The target is dihydroneopterin aldolase: MSLDRIILRGMQFYGFHGVNPEERRLGQPFIVDLEAELDLATAGESDRLQDTVSYTHLYRVVKTVVEGEPRNLLENAASAIARGVFDQHPAVQAVRVRVQKPRPPIRGSVVEAAEVDIYRTRDDWRQFGSTVVTS

The starting antibody Fv, numbered sequentially along each chain: VH: QVQLQQSGPRLVRPSQTLSLTCAISGDSISKRWVEWSWIRQSPSRGLEWLGRTWYFRIWINDYAVSVKSRITVNPDTSRNQFTLQLNSVTPEDTALYYCARTEFSEDNSLDEYWGQGTLVTVSS VL: QSALTQPASVSGSPGQSITISCTGTSSLFGNEYDLTWYQQHPDKAPKVLLYYANKRASGVSSRFSGSKSGNTASLTISGLQAEDQADYHCSSALGSKGLVFGGGTKLTVL

All structures and outcomes here come from computation, and none has been measured in an experiment.

## Candidate 1

Q: How does VH N108D + VL D34G, in CDR-H3 and CDR-L1, compare with the starting parent sequence?

A: It is predicted to bind far worse. In the parent sequence, VL Asp34 forms a salt bridge with target Arg24, while VH Asn108 only grazes target Pro21. The candidate has no reliable pose. Losing the salt bridge is a plausible cause, but the two mutations cannot be separated.

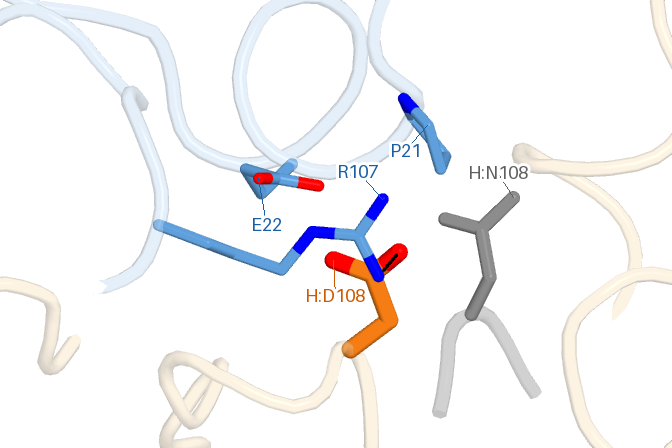
VH N108D near target Pro21, Glu22 and Arg107, with the old side chain gray, the new one orange and target residues blue. Dashes in these pictures mark polar contacts in a single prediction; only those that persist from model to model count as bonds in the text.

## Candidate 2

Q: What does VH F56T + I60V do in CDR-H2?

A: The calculation favors it, and it becomes the parent sequence. Neither side chain at VH 56 holds a steady target contact, and VH Val60 rests against target Tyr14 as isoleucine did. Elsewhere, hydrogen bonds from VH Arg52 to the target Arg25 backbone and from VL Asn31 to target Arg24 disappear. The contacts do not explain the gain.

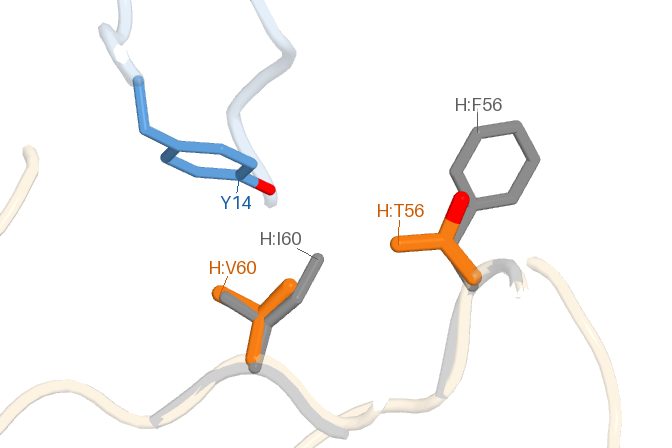
VH F56T + I60V with target Tyr14.

## Candidate 3

Q: How does VH R52Y + VL N31V, in CDR-H2 and CDR-L1, fare?

A: It is strongly disfavored by the calculation. VH Arg52 lies against target Phe16 and hydrogen-bonds to the target Leu26 backbone. VL Asn31 hydrogen-bonds to the target's Val19 backbone and Asn72. Valine's side chain cannot make such bonds, and tyrosine lacks arginine's charge and flexibility. Either could be why the candidate cannot be placed with confidence.

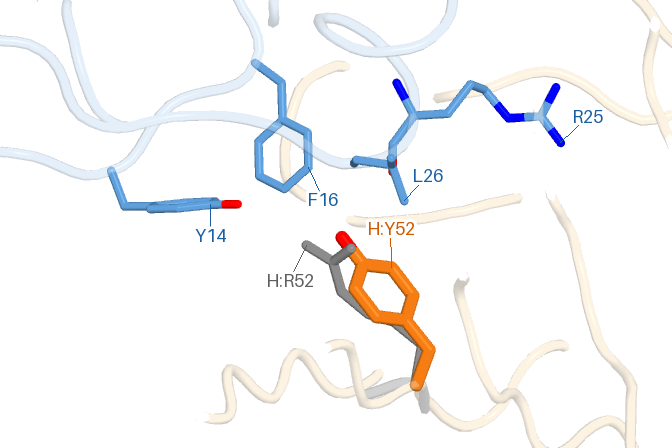
VH R52Y laid onto the parent sequence's pose, with target Tyr14, Phe16, Arg25 and Leu26.

## Candidate 4

Q: What follows from VH W33R alone, in CDR-H1?

A: Binding is predicted to be better, and the mutation joins the parent sequence. Tryptophan sits against target Glu22, Pro105 and Arg107, whereas arginine forms a salt bridge with target Glu22 and touches target Leu26. A long, positive side chain probably suits this pairing of acidic and hydrophobic neighbors. Nearby contacts shift too: VH Trp54 takes over from VH Arg52 against target Phe16.

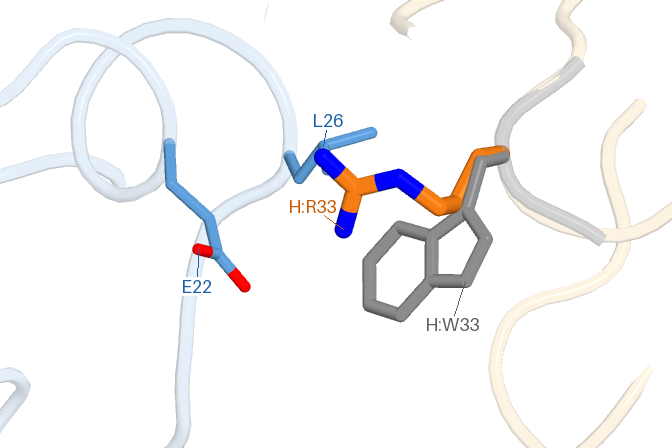
VH W33R with target Glu22 and Leu26, the old binder laid onto the new pose.

## Candidate 5

Q: What is the effect of VL G30H + N31D in CDR-L1?

A: The calculation strongly disfavors the pair and finds no dependable pose. In the parent sequence, target Asn72 hydrogen-bonds to both VL Asn31 and the backbone of VL Gly30. Histidine may crowd the loop, while aspartate lacks asparagine's side-chain hydrogen-bond donor. Either could disturb this arrangement.

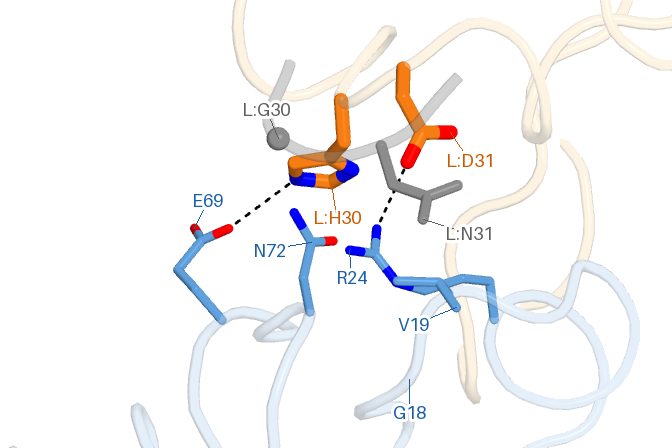
VL G30H + N31D with target Gly18, Val19, Arg24, Glu69 and Asn72.

## Candidate 6

Q: How does VH N108S + VL Y33F, in CDR-H3 and CDR-L1, compare?

A: This candidate is predicted to bind worse. VL Phe33 keeps tyrosine's contacts with target Val19, Asn20 and Pro21, and its backbone still bonds to target Arg25. VH Ser108 trades packing against target Pro21 for a hydrogen bond to target Glu22, and VH Trp54 loses contact with target Leu26. The lost packing may outweigh the new bond, though the missing tyrosine hydroxyl could also matter.

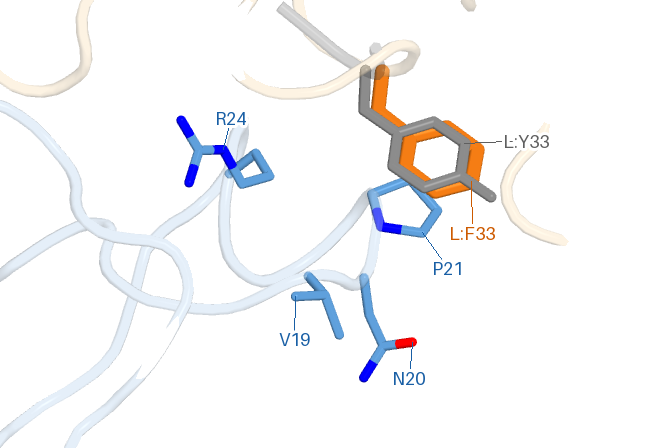
VL Y33F with target Val19, Asn20, Pro21 and Arg24.

## Candidate 7

Q: What happens with VL N31D + L99Y, in CDR-L1 and CDR-L3?

A: Predicted binding is far worse, and no trustworthy pose emerges. VL Asn31 lies against target Arg24 and bonds to target Asn72, while VL Leu99 only brushes target Arg25. Aspartate might seem suited to a neighboring arginine, yet every candidate replacing Asn31 does badly. This suggests the neutral amide matters, although each carries a second mutation.

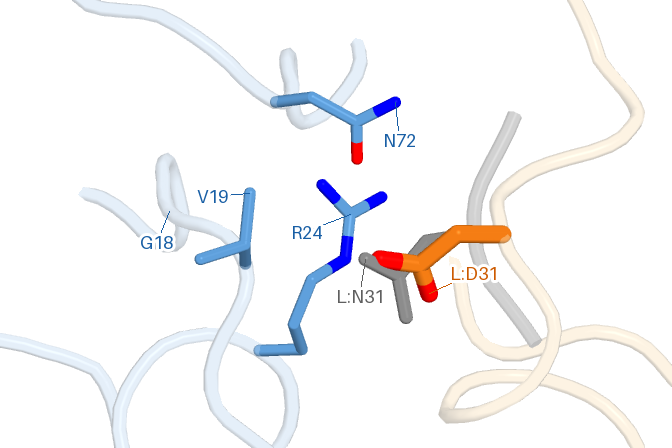
VL N31D laid onto the parent sequence's pose, with target Gly18, Val19, Arg24 and Asn72.

## Candidate 8

Q: What does VL D34Y do by itself in CDR-L1?

A: It is heavily disfavored by the calculation, which cannot settle on a pose. A bulky neutral ring replaces the carboxylate that pairs with target Arg24. Glycine in candidate 1 also removes this charge, so loss of the salt bridge is an explanation that fits both.

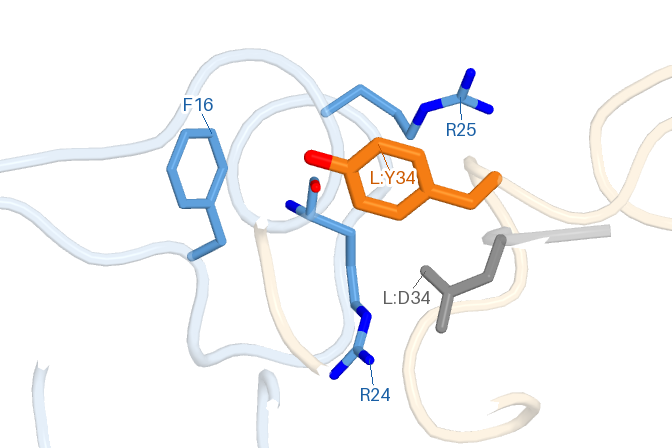
VL D34Y laid onto the parent sequence's pose, with target Phe16, Arg24 and Arg25.

## Candidate 9

Q: Where does VH N108R + VL S27Y, in CDR-H3 and CDR-L1, stand?

A: It is predicted to bind about as well as the parent sequence, which is retained. VH Arg108 still touches target Pro21 and adds a hydrogen bond to target Asn20 and a salt bridge to target Glu22. Either residue at VL 27 only skims target Glu69. The extra bonds bring no evident net gain, perhaps because Glu22 already has a partner in VH Arg33.

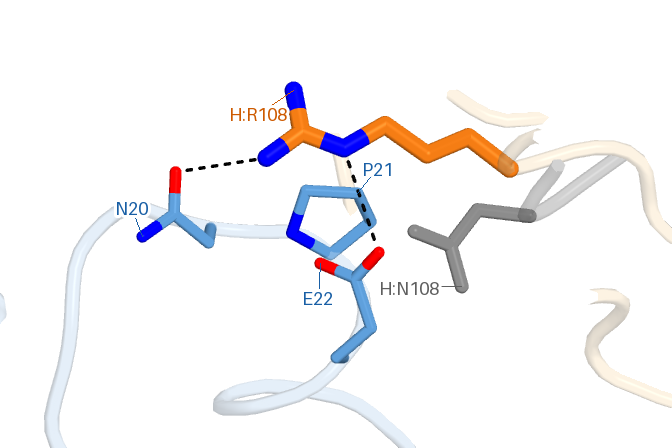
VH N108R with target Asn20, Pro21 and Glu22.

## Candidate 10

Q: What comes of VH R33N + R52M, in CDR-H1 and CDR-H2?

A: The pair is predicted to bind far worse, and its pose is uncertain. Short, neutral asparagine cannot reproduce the salt bridge from VH Arg33 to target Glu22 and may not reach target Leu26. VH Arg52 has only a glancing contact with target Phe16, but its replacement may contribute as well.

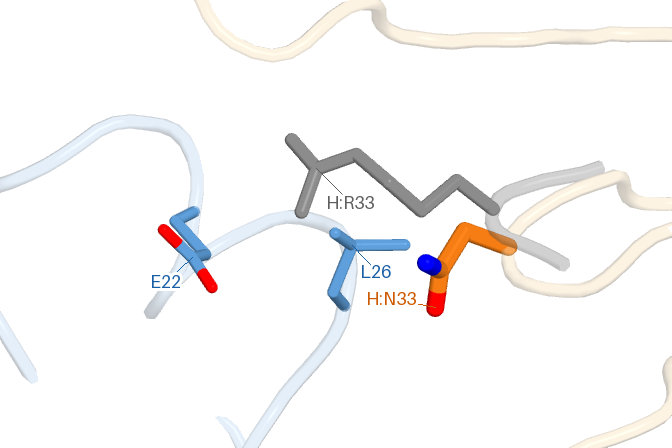
VH R33N laid onto the parent sequence's pose, with target Glu22 and Leu26.

## Candidate 11

Q: How does VH F104Y + VL S96T, in the two CDR3 loops, fare?

A: The calculation disfavors it by a wide margin. VH Tyr104 keeps phenylalanine's packing against target Arg25 and Leu26, adding a hydrogen bond to Arg25 and contact with target Glu22. VL Thr96, like serine, makes only light contacts around target Phe16 and Glu67. However, VH Arg33 leaves target Leu26, and VL Gly30 loses its bond to target Asn72. The added bulk may shift the fit at a cost that new contacts do not repay.

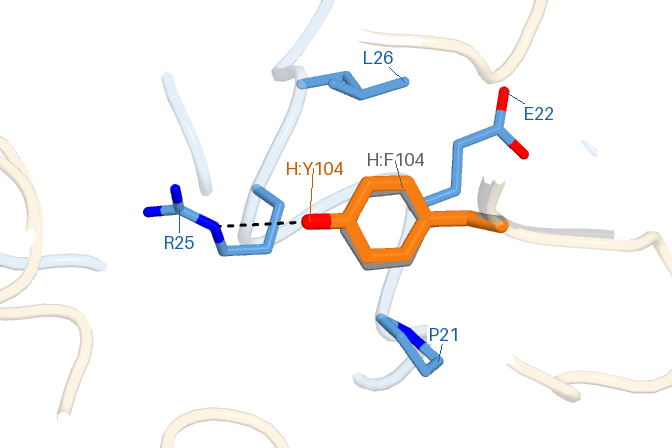
VH F104Y with target Pro21, Glu22, Arg25 and Leu26, the old binder laid onto the new pose.

## Candidate 12

Q: What is the effect of VH V60I + VL G30S, in CDR-H2 and CDR-L1?

A: It is predicted to bind better, and both mutations enter the parent sequence. VH Val60 has no steady contact by this stage, and the longer isoleucine regains target Tyr14. VL Ser30 keeps the backbone bond to target Asn72 and adds a hydrogen bond to target Arg24. Either small extension, or both, may supply the gain.

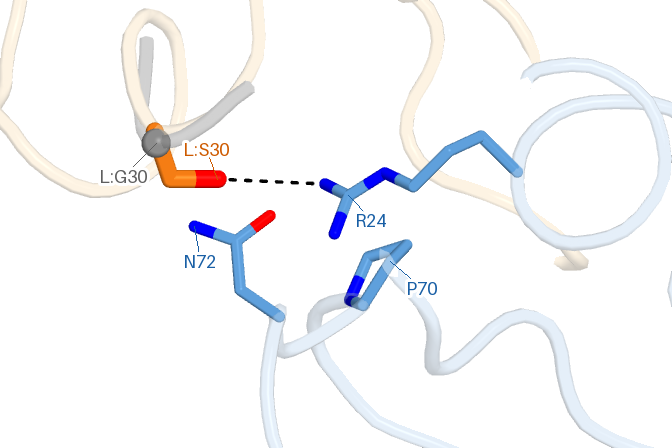
VL G30S with target Arg24, Pro70 and Asn72.

## Candidate 13

Q: What does VH R52M do alone in CDR-H2?

A: It is strongly disfavored by the calculation. Arginine only grazes target Phe16, and methionine holds no steady contact, so direct contacts do not explain the large drop. Arginine may help organize the surrounding antibody loops. This mutation could also account for much of the result in candidate 10.

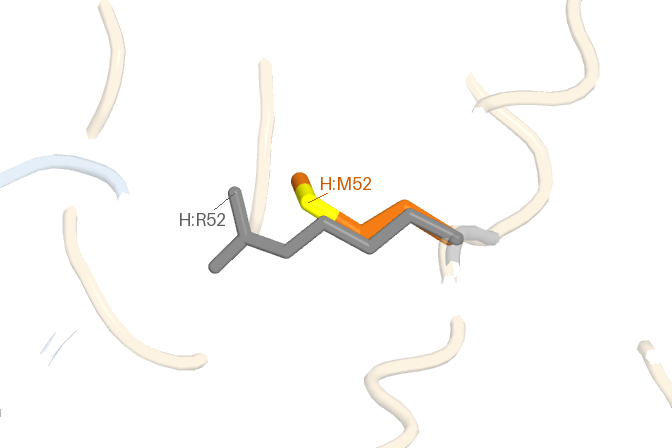
VH R52M, the old binder laid onto the new pose, with no target residue close enough to draw.

## Candidate 14

Q: How does VL G95T, in CDR-L3, compare?

A: Binding is predicted to be far worse. Glycine lightly touches target Phe16 and Pro70, while threonine presses against Pro70. Elsewhere, VH Glu35 gains a salt bridge to target Arg25, but hydrogen bonds from VL Ser30 to target Arg24 and from the VL Tyr33 backbone to target Arg25 are lost. A branched residue may reshape the loop and unsettle CDR-L1.

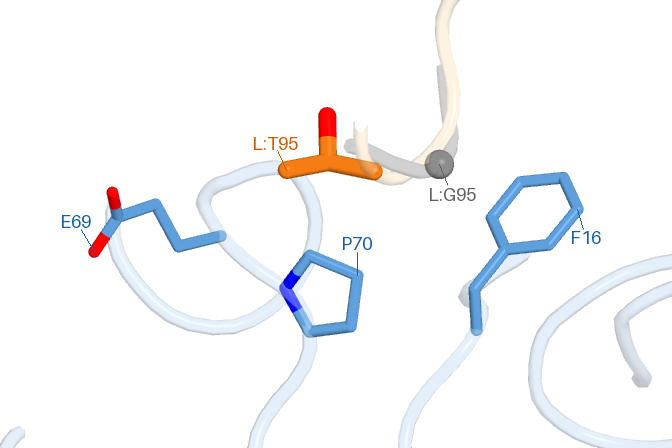
VL G95T with target Phe16, Glu69 and Pro70.

## What the predictions favor

Candidate 12 is the best overall and is predicted to bind far better than the start. With VH Ile60 restored, its net mutations are VH W33R + VH F56T + VL G30S.

Its sequence is: VH: QVQLQQSGPRLVRPSQTLSLTCAISGDSISKRRVEWSWIRQSPSRGLEWLGRTWYTRIWINDYAVSVKSRITVNPDTSRNQFTLQLNSVTPEDTALYYCARTEFSEDNSLDEYWGQGTLVTVSS VL: QSALTQPASVSGSPGQSITISCTGTSSLFSNEYDLTWYQQHPDKAPKVLLYYANKRASGVSSRFSGSKSGNTASLTISGLQAEDQADYHCSSALGSKGLVFGGGTKLTVL

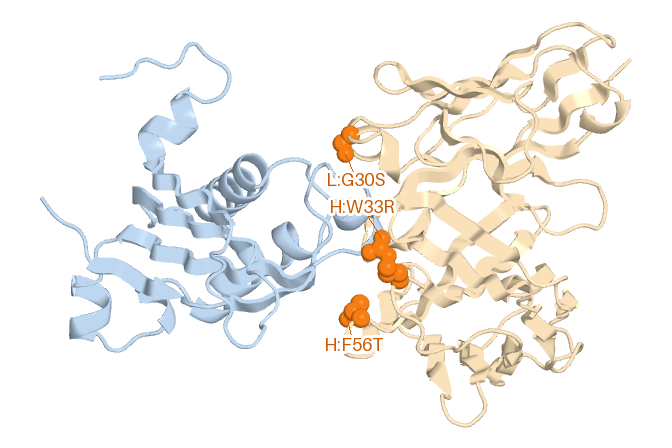
The final complex, with the target pale blue, the antibody pale orange and side chains that differ from the start as orange spheres.

Against the target's Val19 to Arg25 stretch and Asn72, the predictions favor a closely fitted CDR-L1. It has an acid at VL 34 for target Arg24, probably a neutral amide at VL 31, a small residue such as serine at VL 30, and tyrosine at VL 33 over target Pro21.

In VH, they favor arginine at 33, near target Glu22 and Leu26, although the final model retains only its Leu26 contact. Arginine is also preferred at VH 52, despite little direct contact. VH Trp54, Ile60 and Phe104 provide hydrophobic cover for target Tyr14, Phe16 and Leu26.

The calculations argue against removing the charge at VL 34 or VH 52 and against enlarging VL Gly95. Replacing VL Asn31 or VH Phe104 also looks risky, though that evidence comes only from paired mutations. A new hydrogen bond or salt bridge does not by itself ensure better predicted binding, especially when CDR-L1 loses its own bonds in exchange.